Editing a minibinder against a Brevibacterium diacylglycerol kinase family enzyme

Target sequence, possibly a single domain of the enzyme: MSVDVIVNPVHPKGLHACERVQALCAHRGLPVRVRPTSIARPHGVPDPEAALTVVIGGDGTLREVAGALVGAPGWRGALLPVPTGTADLFALNVGIRRTADGLRLLDDVLRDADAAPCVIRCDLGWASLERAGGGASAEQPFLVTAGIGHSGGALLRTPGWAKDAGGAAGYGIGALTRLAARPLPVTVSAGEGTDRTDRDLGVWAVEFGNISRIPYGITVFPHGGPQTGALAGLTVAPGPRTVPSWGRIFHAGFFGGHERVDDLGLLSVTSASVRSVRPLPVHLDGEAAGLVTTLRVRIAPGAIPVVVPDQSLHDLS

Starting minibinder, 65 residues: MSKKYQDNVVERSKEFSKDPKIFKEFAFVIYLFIYDNPELKKRVYKHLSPEQIELLEEIDKEVSQ

Computed backbone of the complex, before any changes:
């Protein structure tokens, strides 16, 4: 068994996890290759011949590694996430909550080298962006979400949400200002070919997810997940009474009932687009990707083999 | 507002109150749940520190202007 480890060498938590991975492999006499990420090579140049690629980091590192390996001919290995980021949303949605859970999963896999690990095939999102005056970009991967509008990835960022909402001194006013932002006129198109439907909407944001939930038991996409074969779409269109509308929206995130909230539209799509006359901000996996007139998304079902805990042996709830 | 809804809000607010940094991150959302329900507010405040109550009262003052 050959093991690659991808790590950002400037993150102390990542380096500590890497030392643990090396120790687990050394205990079993297994060779391990450490592949550091950098600005120039954010994926760390993963080897498609590796049987196991341990990815130490957050959603960004995992996306970069997955994107590189999916494009590599003959990749037959699997990814094993060891979350060390602030959110780690993909790992959370495949049952790996904390760094220790990823390390325990690795130890289990290495202990029983003759048994096949539990591997699921996860979906990968692809997005293309059309900017004002330009054509569509080449597709780029996203692992957790793609969104357009006022959110800027805010639905993904806990504990970072308050920092974006206006700082410590003006907490309530800053949050209210962002949540009360004017509706953005868009056309949302779902499907392809003759099955395509178009809807003109005024939205706060449109989000497409390859996940269901974020930390603290919050569900963003109630029918989402990385194995559904589809992207979960969410149109967020608060009513004119900001506080009651957002109360209902956040209540749904914490306690369910998204389908009963008129301010939310739920979609399930294999492909979609969002068009706007005026350029709007877009994010991929919570990272700003500039202003676009069209966001196009599609799902690549089962693109990524991922090692996960055996659910029959572990309580993941 | 149902009893289940209110019990859930109280439980989540209590959970968040255990970590001041986490509580600060979600204070505005807790406010959105309780601002128009004095009995629910009483139940939630029962589990909060004076500093946490003050933060929610400051948010209320800012939003109510």
């Amino acid at each position: 068994m050959s093991v690659d480890v991808i790590v950002n060498p400037v993150h102390p938590k990542g380096l500590h996890a890497c030392e643990r991975v090396q120790a687990l492999c050394a205990h079993r006499g297994l060779p391990v290759r450490v592949r550091p990420t950098s600005i120039a090579r954010p994926h760390g140049v993963p080897d498609p011949e590796a049987a196991l690629t341990v990815v130490i980091g957050g959603d960004g590192t995992l996306r970069e590694v997955a994107g590189a390996l999916v494009g590599a001919p003959g990749w037959r290995g699997a990814l094993l996430p060891v979350p060390t980021g602030t959110a780690d949303l993909f790992a959370l949605n495949v049952g790996i909550r904390r760094t220790a859970d990823g390390l325990r999963l690795l130890d289990d896999v290495l202990r029983d080298a003759d048994a096949a690990p539990c591997v699921i095939r996860c979906d990968l999102g692809w997005a293309s962006l059309e900017r004002a005056g330009g054509g569509a970009s080449a597709e780029q991967p996203f692992l957790v979400t793609a969104g357009i509008g006022h959110s800027g990835g805010a639905l993904l960022r806990t504990p970072g949400w308050a920092k974006d909402a206006g700082g410590a001194a003006g907490y309530g006013i800053g949050a209210l200002t962002r949540l009360a932002a004017r509706p953005l006129p868009v056309t949302v198109s779902a499907g392809e070919g003759t099955d395509r439907t178009d809807r003109d909407l005024g939205v706060w944001a449109v989000e497409f997810g390859n996940i269901s939930r974020i930390p603290y038991g919050i569900t963003v996409f109630p029918h989402g997940g990385p194995q559904t074969g589809a992207l979960a779409g969410l149109t967020v269109a608060p009513g004119p009474r900001t506080v009651p509308s957002w109360g209902r929206i956040f209540h749904a995130g914490f306690f369910g009932g998204h389908e009963r909230v008129d301010d939310l539209g739920l979609l399930s799509v294999t492909s979609a687009s969002v068009r706007s006359v005026r350029p709007l901000p877009v994010h991929l996996d919570g990272e700003a990707a500039g202003l676009v007139t069209t966001l196009r998304v599609r799902i690549a079902p089962g693109a990524i083999p991922v090692v996960v805990p055996d659910q029959s042996l572990h309580d993941l709830s | 507002m149902s009893k289940k809804y209110q019990d859930n809000v109280v439980e989540r607010s209590k959970e968040f109150s255990k970590d001041p940094k986490i509580f600060k991150e979600f204070a505005f959302v807790i406010y959105l749940f309780i601002y128009d329900n004095p009995e629910l507010k009483k139940r939630v405040y029962k589990h909060l520190s004076p500093e946490q109550i003050e933060l929610l009262e400051e948010i209320d003052k800012e939003v109510s202007q």

The site was a largely nonpolar surface formed by target helices around Ala168 to Leu179 and Val243 to Phe255, together with a loop carrying Tyr216 and Ile218. The binder laid its second helix across this surface, with its first and fourth helices on either side. Residues numbered up to 65 belong to the binder, and those above 150 to the target. All structures here were predicted, and every outcome was computed from them, not measured.

Step 1. The first edits were R12S+I22M+K24S. The binder's Arg12 had lain against target Phe254 and Phe255 and hydrogen bonded to the backbone of Tyr216. Ile22 had touched Tyr216, and the backbone of Lys24 had bonded to Tyr171. The set was predicted to be strongly deleterious, so the starting sequence remained the best design so far. Met22 and Ser24 preserved the old contacts, and Ser24 added a hydrogen bond to target Lys163, but Ser12 reached only Phe255. Shortening residue 12 may have uncovered the aromatic patch, although no edit could be blamed individually.

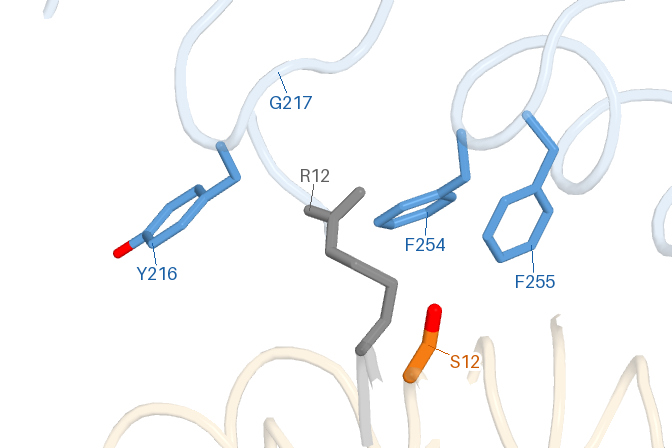
R12S beside target Tyr216, Phe254 and Phe255, with the old side chain gray, the new one orange and the target's residues blue. Each close-up shows one of several predicted models, with close polar atoms joined by dashes; the text counts only contacts that most of the models share.

Step 2. Y5H+Y35E+E62R changed binder Tyr5, which had rested on target His251, Tyr35, which had rested on Val243, and Glu62. That glutamate had met Gly170 and Ile173 and hydrogen bonded to the backbone of Gly172 and Ile173. The variant ranked far lower and was dropped. His5 and Glu35 kept their partners, while Arg62 made only a hydrogen bond to the backbone of Ala169. Arginine cannot accept hydrogen bonds from backbone NH groups and may have fitted this spot poorly. Placing a charge beside nonpolar Val243 could also have contributed.

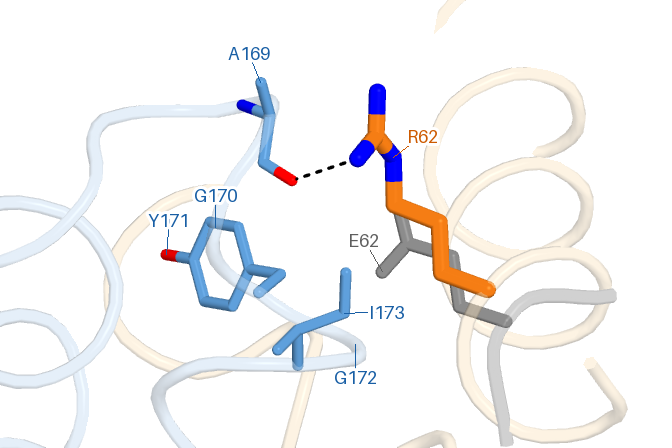
E62R beside target residues Ala169 to Ile173.

Step 3. E62Q alone replaced the carboxylate that had bonded to the target backbone at Gly172 and Ile173 with an amide. It was predicted to be neutral and was not retained. Gln62 kept both bonds and added one to the backbone of Tyr171. A negative charge therefore seemed unnecessary here, and the extra hydrogen bond brought no evident gain.

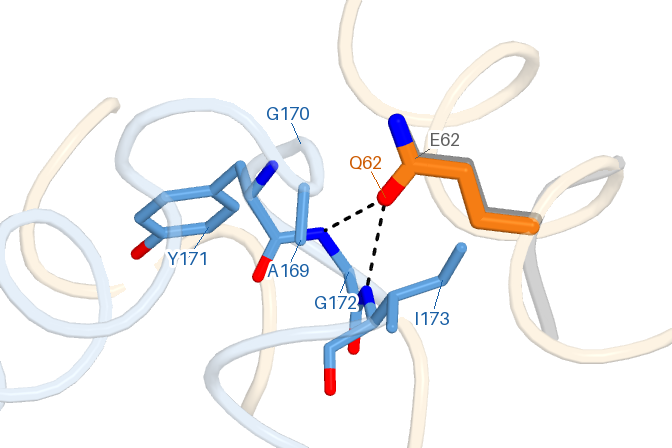
E62Q with the target stretch from Ala169 to Ile173.

Step 4. In N8E+I22K+Y35F, the outgoing binder residues had touched target Phe255, Tyr216 and Val243, respectively. This combination ranked lower than the best design so far and was set aside. All the new side chains kept those partners, and Phe35 also reached Pro244, so the contacts did not explain the decline. Putting charges next to aromatic rings was one possible cost.

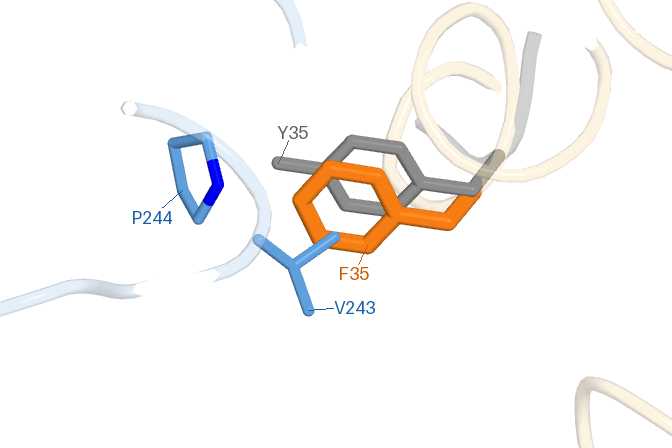
Y35F near target Val243 and Pro244.

Step 5. Next came F16H+K24Q+E62R. Binder Phe16 had sat against target Tyr216 and Phe254, Lys24 had bonded through its backbone to Tyr171, and Glu62 had engaged Gly172 and Ile173. The predicted effect was severely deleterious, and the edits were discarded. The binder could not be placed reliably, leaving no new contacts to interpret. Arg62 had now appeared in two poor variants, but a smaller, more polar ring at position 16 was also a plausible cause.

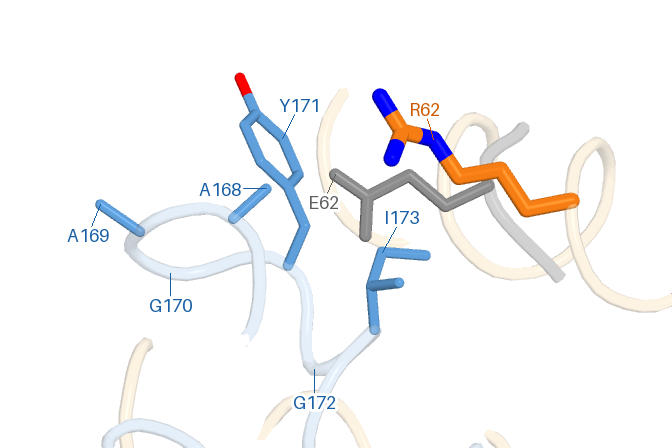
E62R and target residues Ala168 to Ile173.

Step 6. I22K was tried by itself, at a binder position that had contacted only target Tyr216. The ranking was essentially unchanged, and isoleucine stayed. Lys22 still lay against the tyrosine, probably through the nonpolar part of its side chain. Nearby, Glu25 gained a hydrogen bond to Tyr216, while Arg12 and Phe16 lost their contacts with it. This tolerance suggested that the decline in step 4 came from N8E, Y35F or the combination.

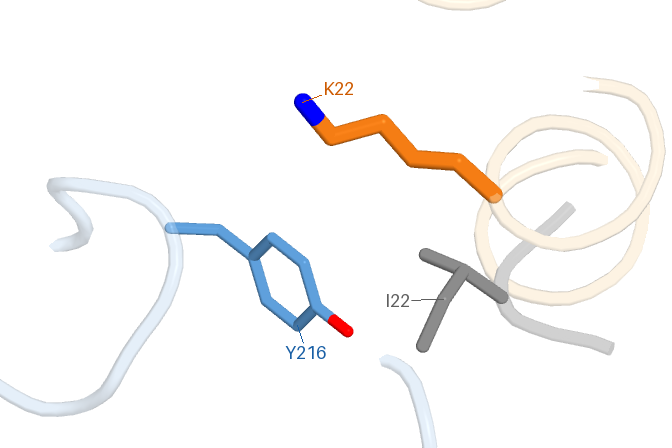
I22K next to target Tyr216.

Step 7. R12A+I22M+E62R altered the binder's contacts with the target's Phe254 and Phe255 pair, with Tyr216, and with the backbone at Gly172 and Ile173. It ranked far below the best design so far and went no further. The prediction gave no dependable binding arrangement. A short residue 12 and an arginine at 62 had each featured in earlier declines, and together they may have loosened both flanks of the interface.

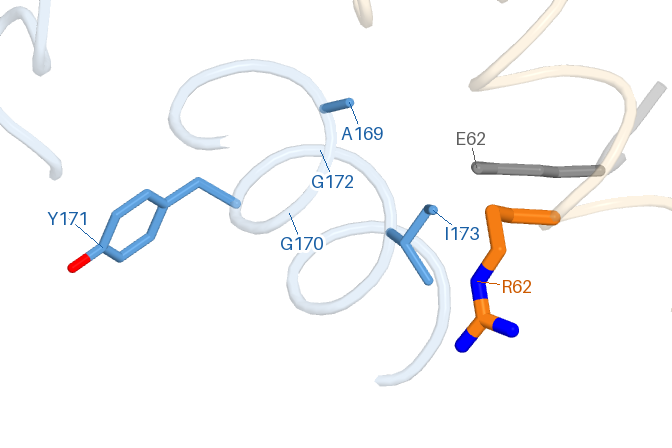
E62R alongside target Ala169, Gly170, Tyr171, Gly172 and Ile173.

Step 8. The edits were Y5F+R12V+F28I. Binder Tyr5 had touched target His251, and Arg12 had touched Tyr216, Phe254 and Phe255. Phe28 had spanned Gly172, Ala175, Leu176 and Leu179. The set was predicted to be highly deleterious and was not kept. Phe5 held on to His251 and Val12 to both phenylalanines, but Ile28 no longer reached either leucine. The small glycine and alanine of this target helix leave room for a large ring, which isoleucine probably underfilled. Shortening residue 12 may have added to the loss.

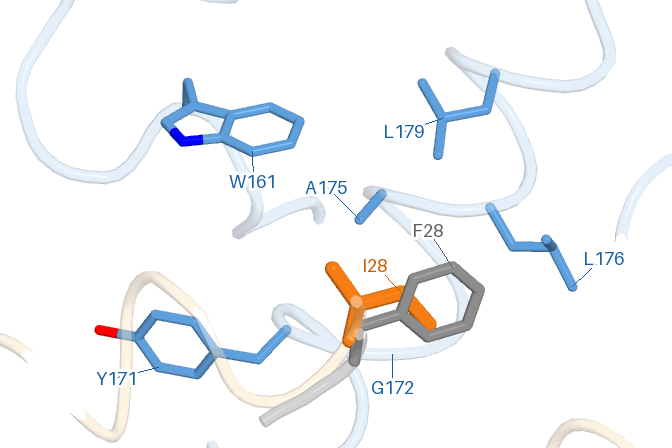
F28I facing target Gly172, Ala175, Leu176 and Leu179.

Step 9. L32M exchanged the binder leucine that had nestled among target Val243, Trp246, Gly247 and Phe250. The prediction was neutral, so leucine was retained. Met32 kept these contacts except for Gly247, which binder Phe33 picked up. The pocket apparently accepted another nonpolar side chain of similar size.

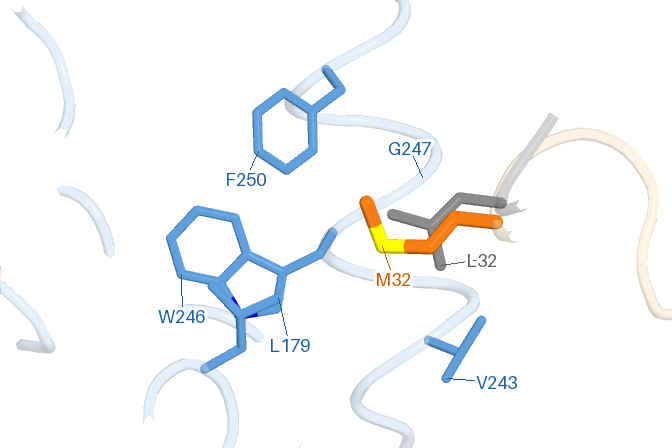
L32M among target Val243, Trp246, Gly247 and Phe250.

Step 10. F16I removed the binder ring that had contacted target Tyr216 and Phe254. This variant ranked lower and was rejected. Ile16 made no consistent contact with the target. Since the Tyr216 contact had disappeared without harm in steps 6 and 9, the likelier cost was losing Phe254. Being nonpolar was apparently insufficient without the reach of the ring.

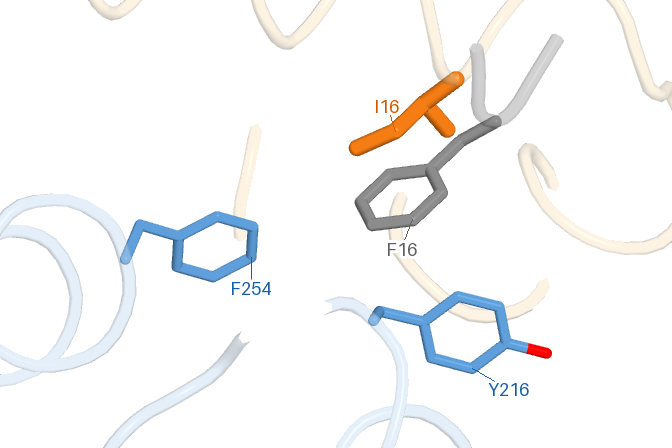
F16I opposite target Tyr216 and Phe254.

Step 11. K24P+F26K+F28L all fell in the binder's second helix. Lys24 had made its backbone bond to target Tyr171, Phe26 had contacted Thr158, Tyr216, Ile218 and Phe254, and Phe28 had covered the patch from Gly172 to Leu179. A much lower ranking followed, and none of the edits was adopted. No trustworthy placement of the binder emerged. Lysine would bring a charge into a mostly nonpolar pocket, leucine would fill less space, and proline could disturb the backbone, but these effects could not be separated.

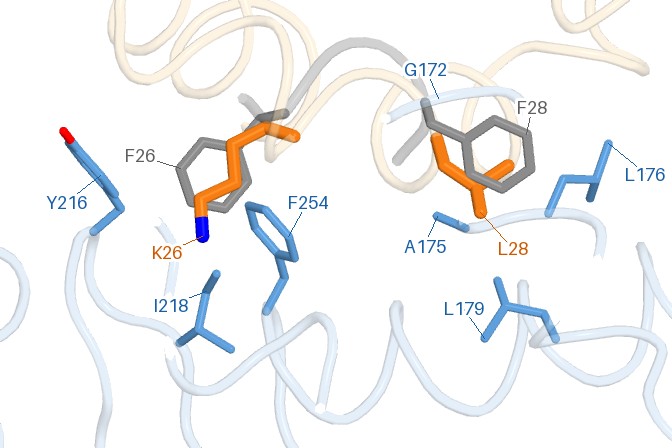
F28L and F26K with target Gly172, Ala175, Leu176, Leu179, Tyr216, Ile218 and Phe254.

Step 12. F33E changed the binder phenylalanine surrounded by target Phe250, His251, Phe254 and Phe255. On its own, this edit was predicted to be strongly deleterious, and Phe33 stayed. The model no longer settled on a credible complex. Glutamate would give up the ring packing and bury a charge among aromatic side chains, which likely accounted for the result.

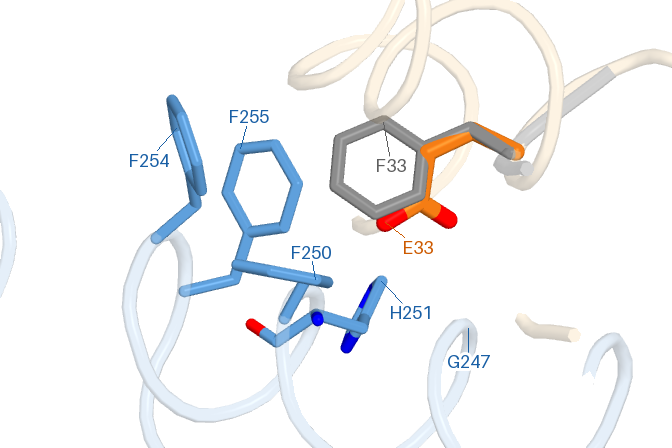
F33E, laid onto the earlier design's pose, with target Phe250, His251, Phe254 and Phe255.

Step 13. E25K reversed the charge of a binder residue that had rested on target Pro159. It was predicted to be beneficial, and the variant became the best design so far. Lys25 only grazed Pro159 and Tyr216. Binder Arg12 and Phe16 lost their contacts with Tyr216, and Val29 lost Phe254. These changes did not explain the gain, though removing an unhelpful negative charge at the rim was one possibility.

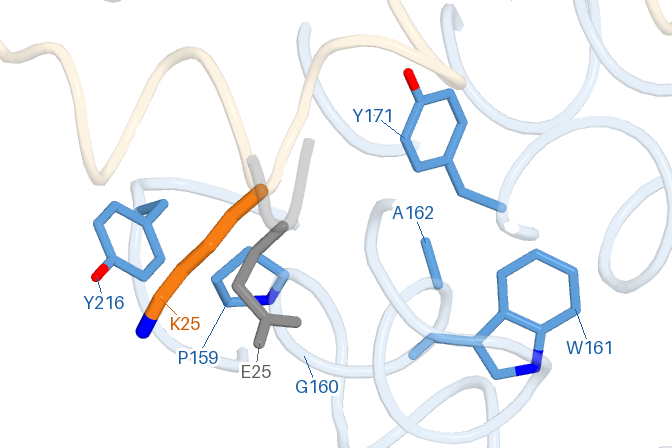
E25K near target Pro159, Tyr171 and Tyr216.

Step 14. F28Y+F33M+V63A was built on the design carrying Lys25. Binder Phe28 had contacted target Gly172, Ala175, Leu176 and Leu179, Phe33 had contacted Phe250, His251 and Phe254, and Val63 had touched Leu176. The variant ranked far lower and was abandoned. Its position on the target was too uncertain for contacts to be read. Burying a hydroxyl at 28, losing the ring at 33 or shrinking residue 63 could each have weakened the nonpolar packing.

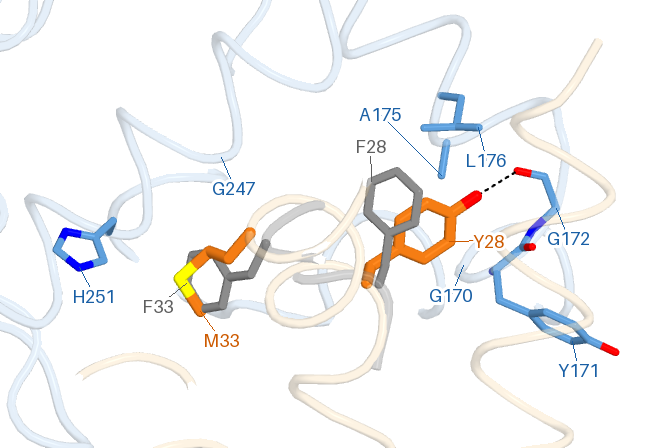
F28Y and F33M with target Gly172, Ala175, Leu176, Gly247 and His251.

Step 15. R12K+K25V+E62L was also made on the Lys25 design. There, binder Arg12 had lain on target Phe254 and Phe255, and Lys25 had brushed Pro159 and Tyr216. Glu62 had touched Ile173 and bonded to the backbone of Gly172. The set ranked higher, and all three edits were carried forward. Lys12 kept both phenylalanines, Val25 lightly met Tyr171, and Leu62 rested on Ile173 without the hydrogen bond. Elsewhere, binder Asn8 gained a hydrogen bond to His251 and Lys24 reached Ala168. Lysine probably preserved the long side chain at 12, while leucine may have suited Ile173 and avoided the cost of desolvating a charge. No edit could be credited alone.

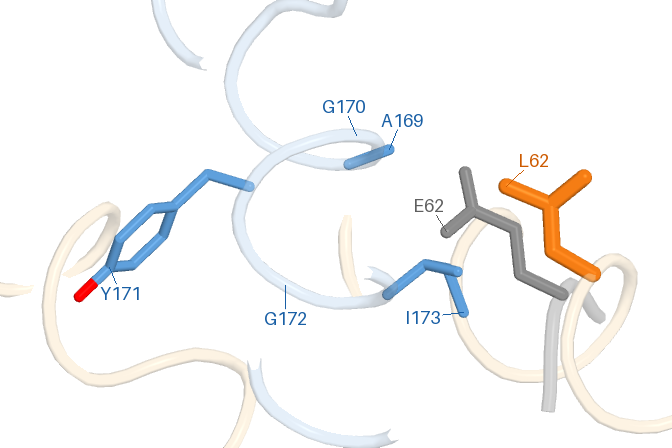
E62L beside target Ala169 to Ile173.

The design from step 15 was the overall best: MSKKYQDNVVEKSKEFSKDPKIFKVFAFVIYLFIYDNPELKKRVYKHLSPEQIELLEEIDKLVSQ

It differed from the start by R12K+E25V+E62L and ranked far higher, with a confidently predicted interface. In that model, binder Asp36 also formed a salt bridge with target Arg241, Tyr31 touched Leu176, and Leu55, Glu58 and Ile59 lay against Ala169.

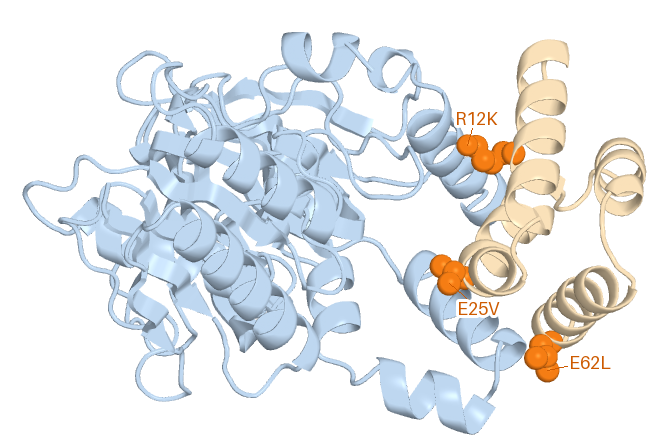
The whole final complex, with the target pale blue, the binder pale orange and the side chains that differ from the start as orange spheres.

For this target, the predictions favored a nonpolar, aromatic-rich binder face. The clearest preferences were for phenylalanine at 33, against target Phe250, His251 and Phe254, and at 16, reaching Phe254. Phe26 beside Tyr216 and Ile218, and Phe28 over Gly172 to Leu179, also looked important, though they were changed only in combinations. Position 32 accepted leucine or methionine beside Val243 and Trp246.

Around this core, the predictions favored a long side chain, lysine or arginine, at 12, and lysine or valine in place of glutamate at 25. Position 22 tolerated isoleucine or lysine. Position 62 accommodated glutamate, glutamine or leucine, so its hydrogen bonds appeared dispensable. The changes to avoid were an acid at 33 and a shorter, branched residue at 16. On evidence from combined edits only, the predictions also disfavored a charge at 26, replacements for Phe28, short residues at 12 and arginine at 62.